The starting design was a 64-residue minibinder modelled against a YCII-related domain-containing protein from Sphingomonadaceae.

Target sequence: MFIISLTYTAGLEALEPHRPAHRAWLDQGIADGWMLLAGPRNPRDGGIILARGTRAELQEQAATDPFFQNGLSTFDLIEFNAVRAAAGVTLESLLA

Starting design: MEIPEFNNIYEFSKFVREEGASDEVRAILLKEYHKLRNKIGVDSAAQRRKVFRILYRKYRRLVR

Modelled complex:
Amino acid sequence: MFIISLTYTAGLEALEPHRPAHRAWLDQGIADGWMLLAGPRNPRDGGIILARGTRAELQEQAATDPFFQNGLSTFDLIEFNAVRAAAGVTLESLLA
Amino acid sequence: MEIPEFNNIYEFSKFVREEGASDEVRAILLKEYHKLRNKIGVDSAAQRRKVFRILYRKYRRLVR
Repeated sequence: MFIISLTYTAGLEALEPHRPAHRAWLDQGIADGWMLLAGPRNPRDGGIILARGTRAELQEQAATDPFFQNGLSTFDLIEFNAVRAAAGVTLESLLA
Repeated sequence: MEIPEFNNIYEFSKFVREEGASDEVRAILLKEYHKLRNKIGVDSAAQRRKVFRILYRKYRRLVR
């Protein structure tokens, strides 16, 4: 399991022309099965993605983000082992 | 021959990884997936079947 931490390197005003493409990229990542959850950070200086796959696969996927491709963000991959979950969250479905 | 059905790129990537594909082979396949998705699309079942058939054939050529 991975957290993909997105950090904006430009102000929110510079991001706005690219935000529709970034949202489409998030929707595609969920549809593509590697992205499980995504949301903005608070404060809104970046975003958090819960992802599945290998580091190499996720580096390739994260690099297709329109924000990253336009030099508006960076990303970091934080690997962790999912060993505990609340009722209603199944580790099997997250790791399938 | 029967080609496995894949619903998304995560399933395809997992399949080839479990068959022993290297990180290098999988990176090539992911790059090809993004090209095919842009050219063909993956919104319909027919589009997905076409994309993953091309990807599966490329995988087989990469591993003989």

All structures and outcomes described here were computed rather than measured, and may not reflect real binding.

Near the start of binder helix 1, N8 and I9 lay against target D32. Binder Y10 touched target G33, W34, R52 and A96 and hydrogen-bonded to the backbones of D32 and A96. Binder R17, together with R26, K31 and R37 of helix 2, formed salt bridges along an acidic surface made by target E57, E60 and D32.

## Design 1: K14Y and R26K

The predicted effect of K14Y with R26K was unfavorable for binding. In the parent, the best design so far, K14 touched target A96 and R26 paired with target E57. The variant could not be placed confidently, leaving its contacts unknown and neither replacement individually to blame. The parent was retained.

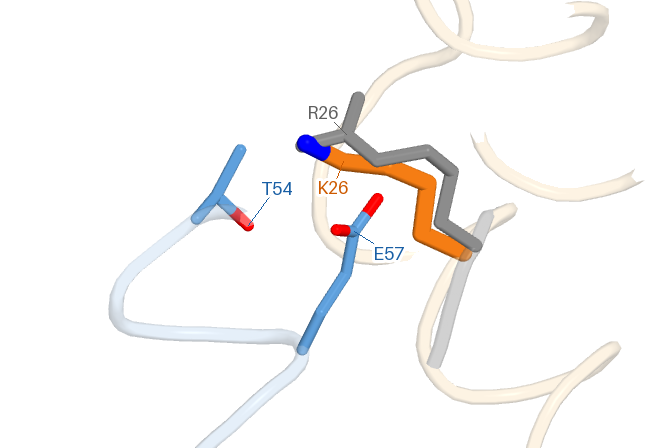
R26K near target T54 and E57, overlaid on the parent's pose, with the old side chain gray, the new one orange and target residues blue. Dashes in these pictures mark polar contacts in a single prediction; some don't hold up in repeat predictions, and the text doesn't count them.

## Design 2: I9W, S13L and L30R

Relative to the parent, I9W, S13L and L30R were predicted to disfavor complex formation. Binder I9 had rested on target D32, S13 had grazed E57, and L30 had lain against E57 and E60. The larger side chains may have crowded this surface, but no reliable pose emerged to show it. All were discarded.

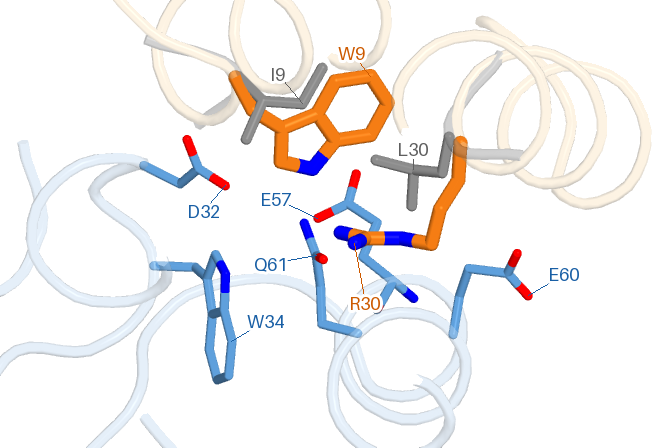
L30R and I9W overlaid on the parent's pose, with target D32, W34, E57, E60 and Q61.

## Design 3: K14R

With K14R installed in helix 1, the design was expected to be a far superior binder. Lysine had only touched target A96, whereas arginine hydrogen-bonded to its backbone, plausibly through its longer reach. Binder S13 and R26 gained hydrogen bonds to target E57 and T54, respectively, although R37 lost its salt bridge with target D32. This became the parent.

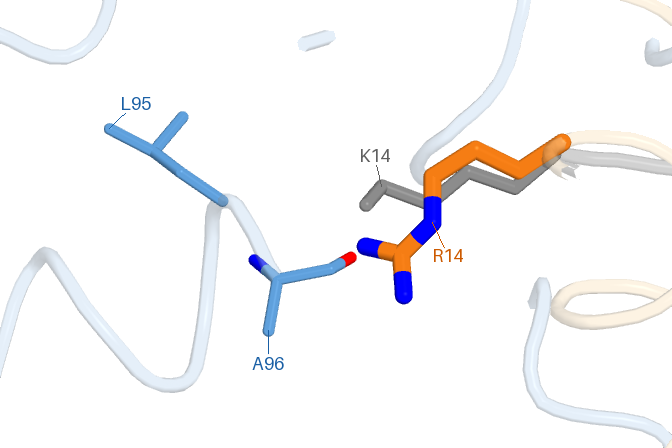
K14R beside target L95 and A96.

## Design 4: V42G

Modelling V42G suggested much poorer binding. This loop valine had only brushed target Q28, and glycine made no stable contact. Hydrogen bonds from binder S13 and R14 to the target also disappeared. Glycine may have loosened the loop and unsettled the neighboring helices. Valine was kept.

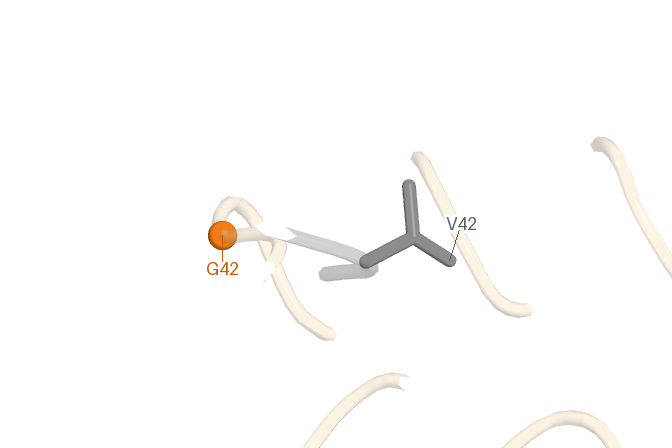
V42G, with the parent laid onto the new pose.

## Design 5: Y10F and R37K

For Y10F with R37K, the computed effect on binding was strongly unfavorable. The replacements removed the hydroxyl from the ring beside target W34 and A96 and shortened the basic side chain that had met target Q28. No dependable pose was obtained, and this design could not separate their effects. The parent stood.

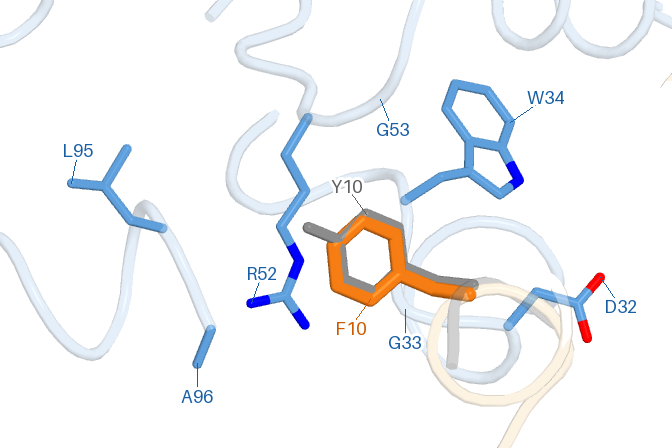
Y10F among target D32, G33, W34, R52 and A96.

## Design 6: V16A

Compared with the parent, V16A appeared in the model to disfavor association. Neither residue at this helix 1 position steadily touched the target, yet binder N8 lost contact with target G33 and R26 lost its hydrogen bond to T54. Valine may have supported the binder's internal packing, and it was retained.

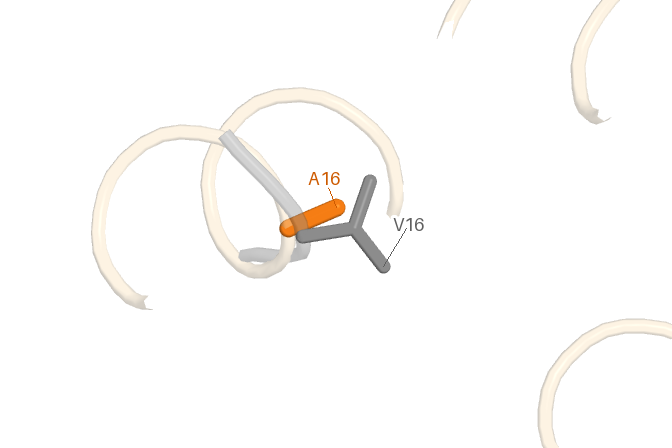
V16A in the binder.

## Design 7: R26S, K31R and K58E

Carrying R26S, K31R and K58E, the design was predicted to be a better binder. Serine gave up the bonds to target T54 and E57, R31 preserved the salt bridge with target E60, and position 58 in helix 3 made no steady contact. Binder R17, A27 and L30 gained packing against target E57, E60 and Q61, respectively, while S13 and R14 lost their hydrogen bonds. Closer packing may have outweighed the polar losses, though no single replacement could be credited. All three were carried forward.

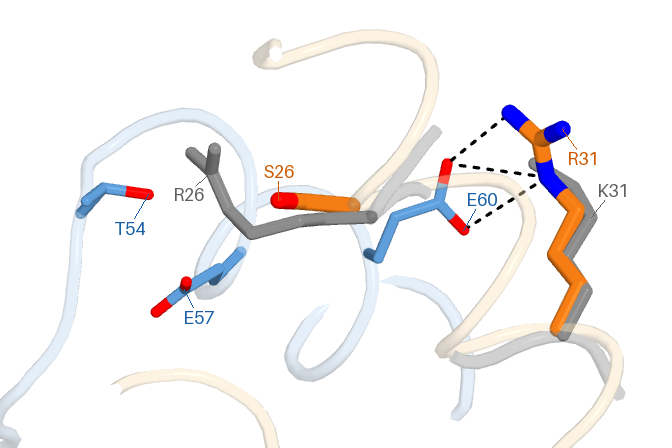
K31R and R26S with target T54, E57 and E60.

## Design 8: S13R and H34V

Calculations on S13R with H34V pointed to far poorer binding. Binder R13 reached further than serine and formed a salt bridge with target E60, but V34 lost histidine's hold on the target, including the hydrogen bond to Q61. Binder R17, L30 and R31 also lost some packing. The new charge pair apparently could not compensate, and both replacements were dropped.

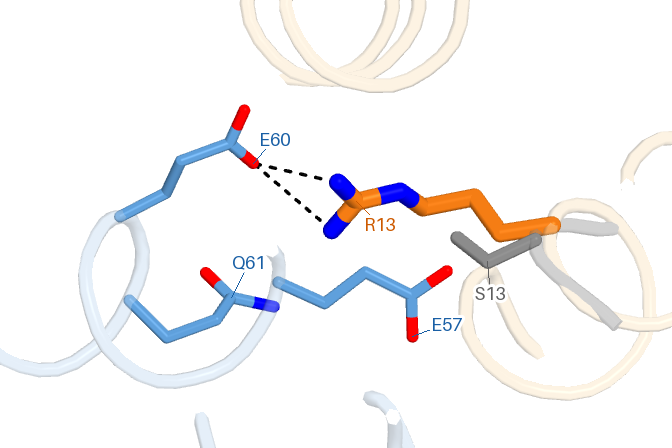
S13R near target E57, E60 and Q61.

## Design 9: R57P

The modelled effect of binder R57P was highly unfavorable for binding. Neither residue made a steady target contact, and new contacts between binder S26 and target E57 did not explain the decline. Proline lacks a backbone amide hydrogen and probably disrupted helix 3. The parent was unchanged.

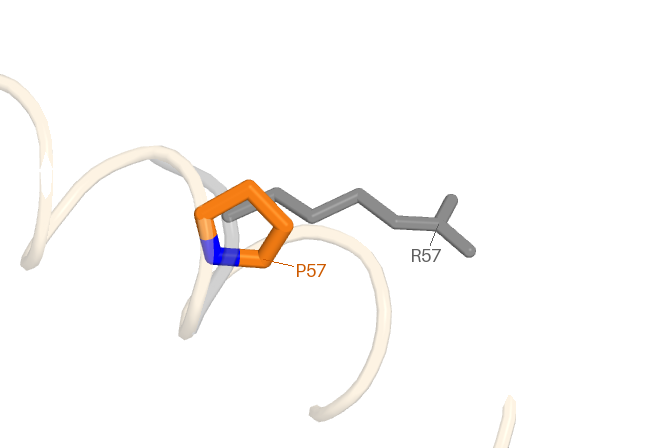
R57P in the binder.

## Design 10: R14K and A27V

Relative to the parent, R14K with A27V was predicted to favor complex formation. Position 14 touched target A96 with either side chain, while valine in helix 2 kept alanine's contact with target E60 and added A56. This extra nonpolar packing was a plausible cause, although it was not tested alone. The design became the parent.

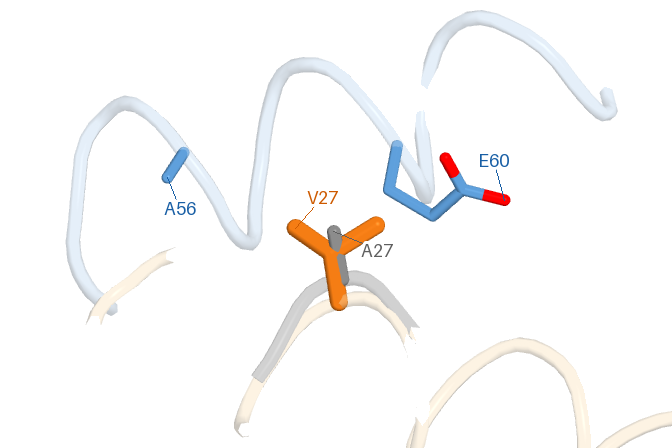
A27V beside target A56 and E60.

## Design 11: Y10I, L30Y and R31H

With Y10I, L30Y and R31H in place, a markedly inferior binder was expected. Together they removed the aromatic ring beside target W34, enlarged the residue lying against E57, E60 and Q61, and gave target E60 a shorter, mostly neutral partner. Any of these could have mattered, since the binder's position became uncertain. None was kept.

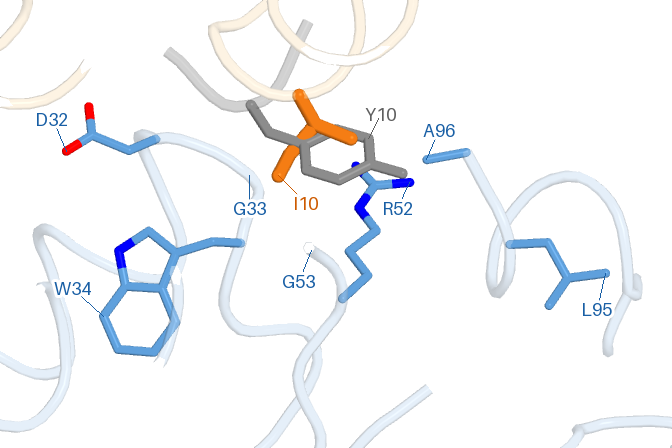
Y10I among target D32, G33, W34, R52 and A96.

## Design 12: D23P and V27R

Modelling D23P with V27R indicated much weaker binding. Both original helix 2 residues had touched target A56, and V27 also met E60. Arginine may have been too bulky there, or proline may have altered the start of the helix, but there was no trustworthy pose to distinguish these explanations. The parent remained.

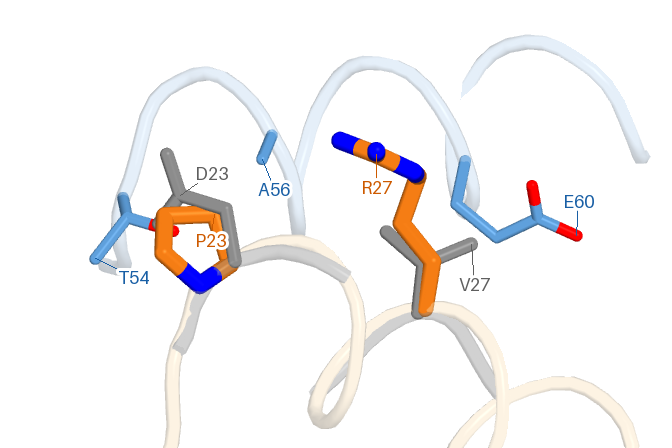
V27R and D23P overlaid on the parent's pose, with target T54, A56 and E60.

## Design 13: Y10F

For Y10F alone, the predicted effect on binding was roughly neutral. Phenylalanine kept the ring's packing and the backbone hydrogen bond with target D32, losing only the bond to A96, while binder R37 regained its salt bridge with D32. The hydroxyl thus seemed dispensable. This cast suspicion on R37K in design 5, although that design had a different parent. Tyrosine was retained.

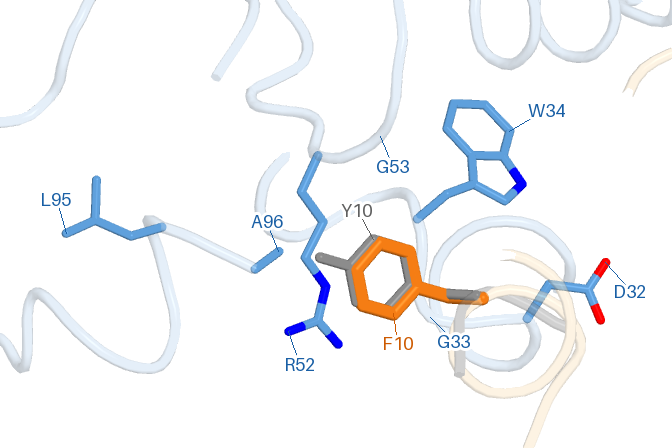
Y10F with target D32, G33, W34, R52 and A96.

## Design 14: N8Y, S26N and R31M

Against the parent, N8Y, S26N and R31M were computed to disfavor the complex strongly. Binder loop residue N8 had fitted against target D32 and G33, S26 had skimmed E57, and R31 had paired with E60. Tyrosine added bulk and methionine removed a complementary charge, but without a reliable pose the cause stayed unresolved. All were set aside.

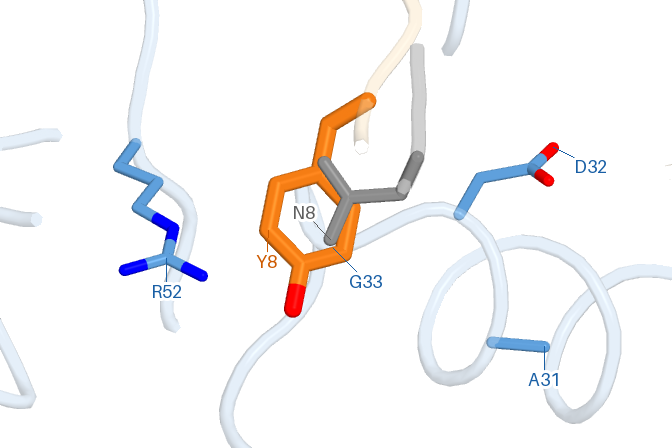
N8Y near target A31, D32, G33 and R52.

## Design 15: R31K

With R31K installed, the design was expected to be an approximately equivalent binder. Lysine still lay against target E60 but no longer formed the salt bridge. A long, positive side chain near this glutamate therefore appeared sufficient. The parent kept arginine.

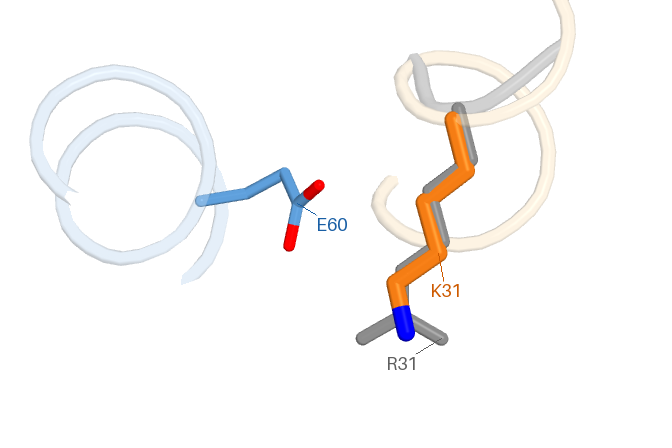
R31K beside target E60.

## Design 16: L30Q

The prediction for L30Q suggested far poorer binding. Leucine in helix 2 had spanned target E57, E60 and Q61, whereas glutamine touched only E57. Contacts gained by binder S26 and R37 did not make up the difference. Leucine probably suited this site because it covered the aliphatic portions of these polar side chains, and it was retained.

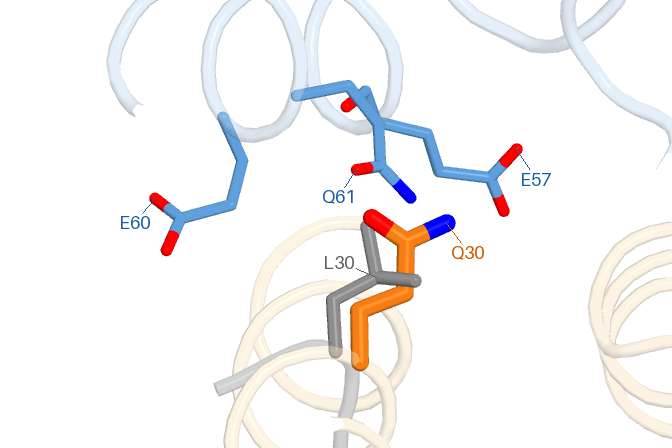
L30Q with target E57, E60 and Q61.

## The resulting design and the target's preferences

Design 10 was the best overall, with a confidently modelled interface and far better predicted binding than the start. It carried R26S, A27V, K31R and K58E, position 14 having returned to lysine.

Final design: MEIPEFNNIYEFSKFVREEGASDEVSVILLREYHKLRNKIGVDSAAQRRKVFRILYREYRRLVR

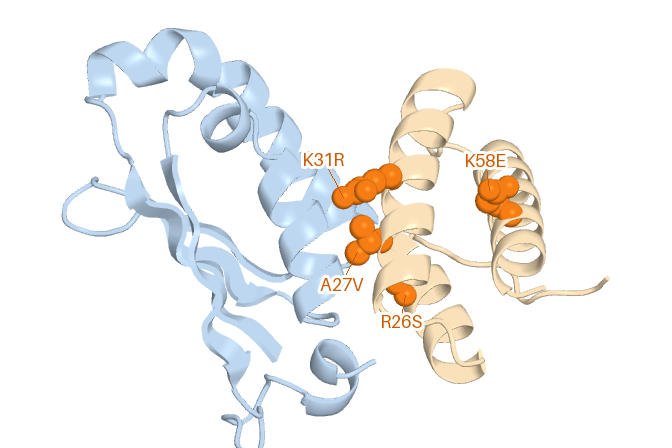
The final complex, with the target pale blue, the binder pale orange and side chains that differ from the start as orange spheres.

The predictions favored an aromatic ring at binder position 10, either tyrosine or phenylalanine, against target G33, W34, R52 and A96. Along helix 2 they favored nonpolar packing despite the target's acidity, most clearly with leucine at 30 and probably with valine at 27. Basic residues at binder positions 17 and 31 complemented target E57 and E60, while lysine or arginine at 14 met A96. Binder N8, I9 and Y33 surrounded target D32, H34 hydrogen-bonded to target Q61, and R37 rested on target Q28, although none of these five was varied alone.

The predictions disfavored polar glutamine at binder position 30 and, less certainly, combinations that placed bulky residues at 8, 9, 13, 27 or 30. They also disfavored replacements likely to weaken the binder's own fold, namely alanine at 16, glycine at 42 and proline at 57, even though those positions made little or no contact with the target.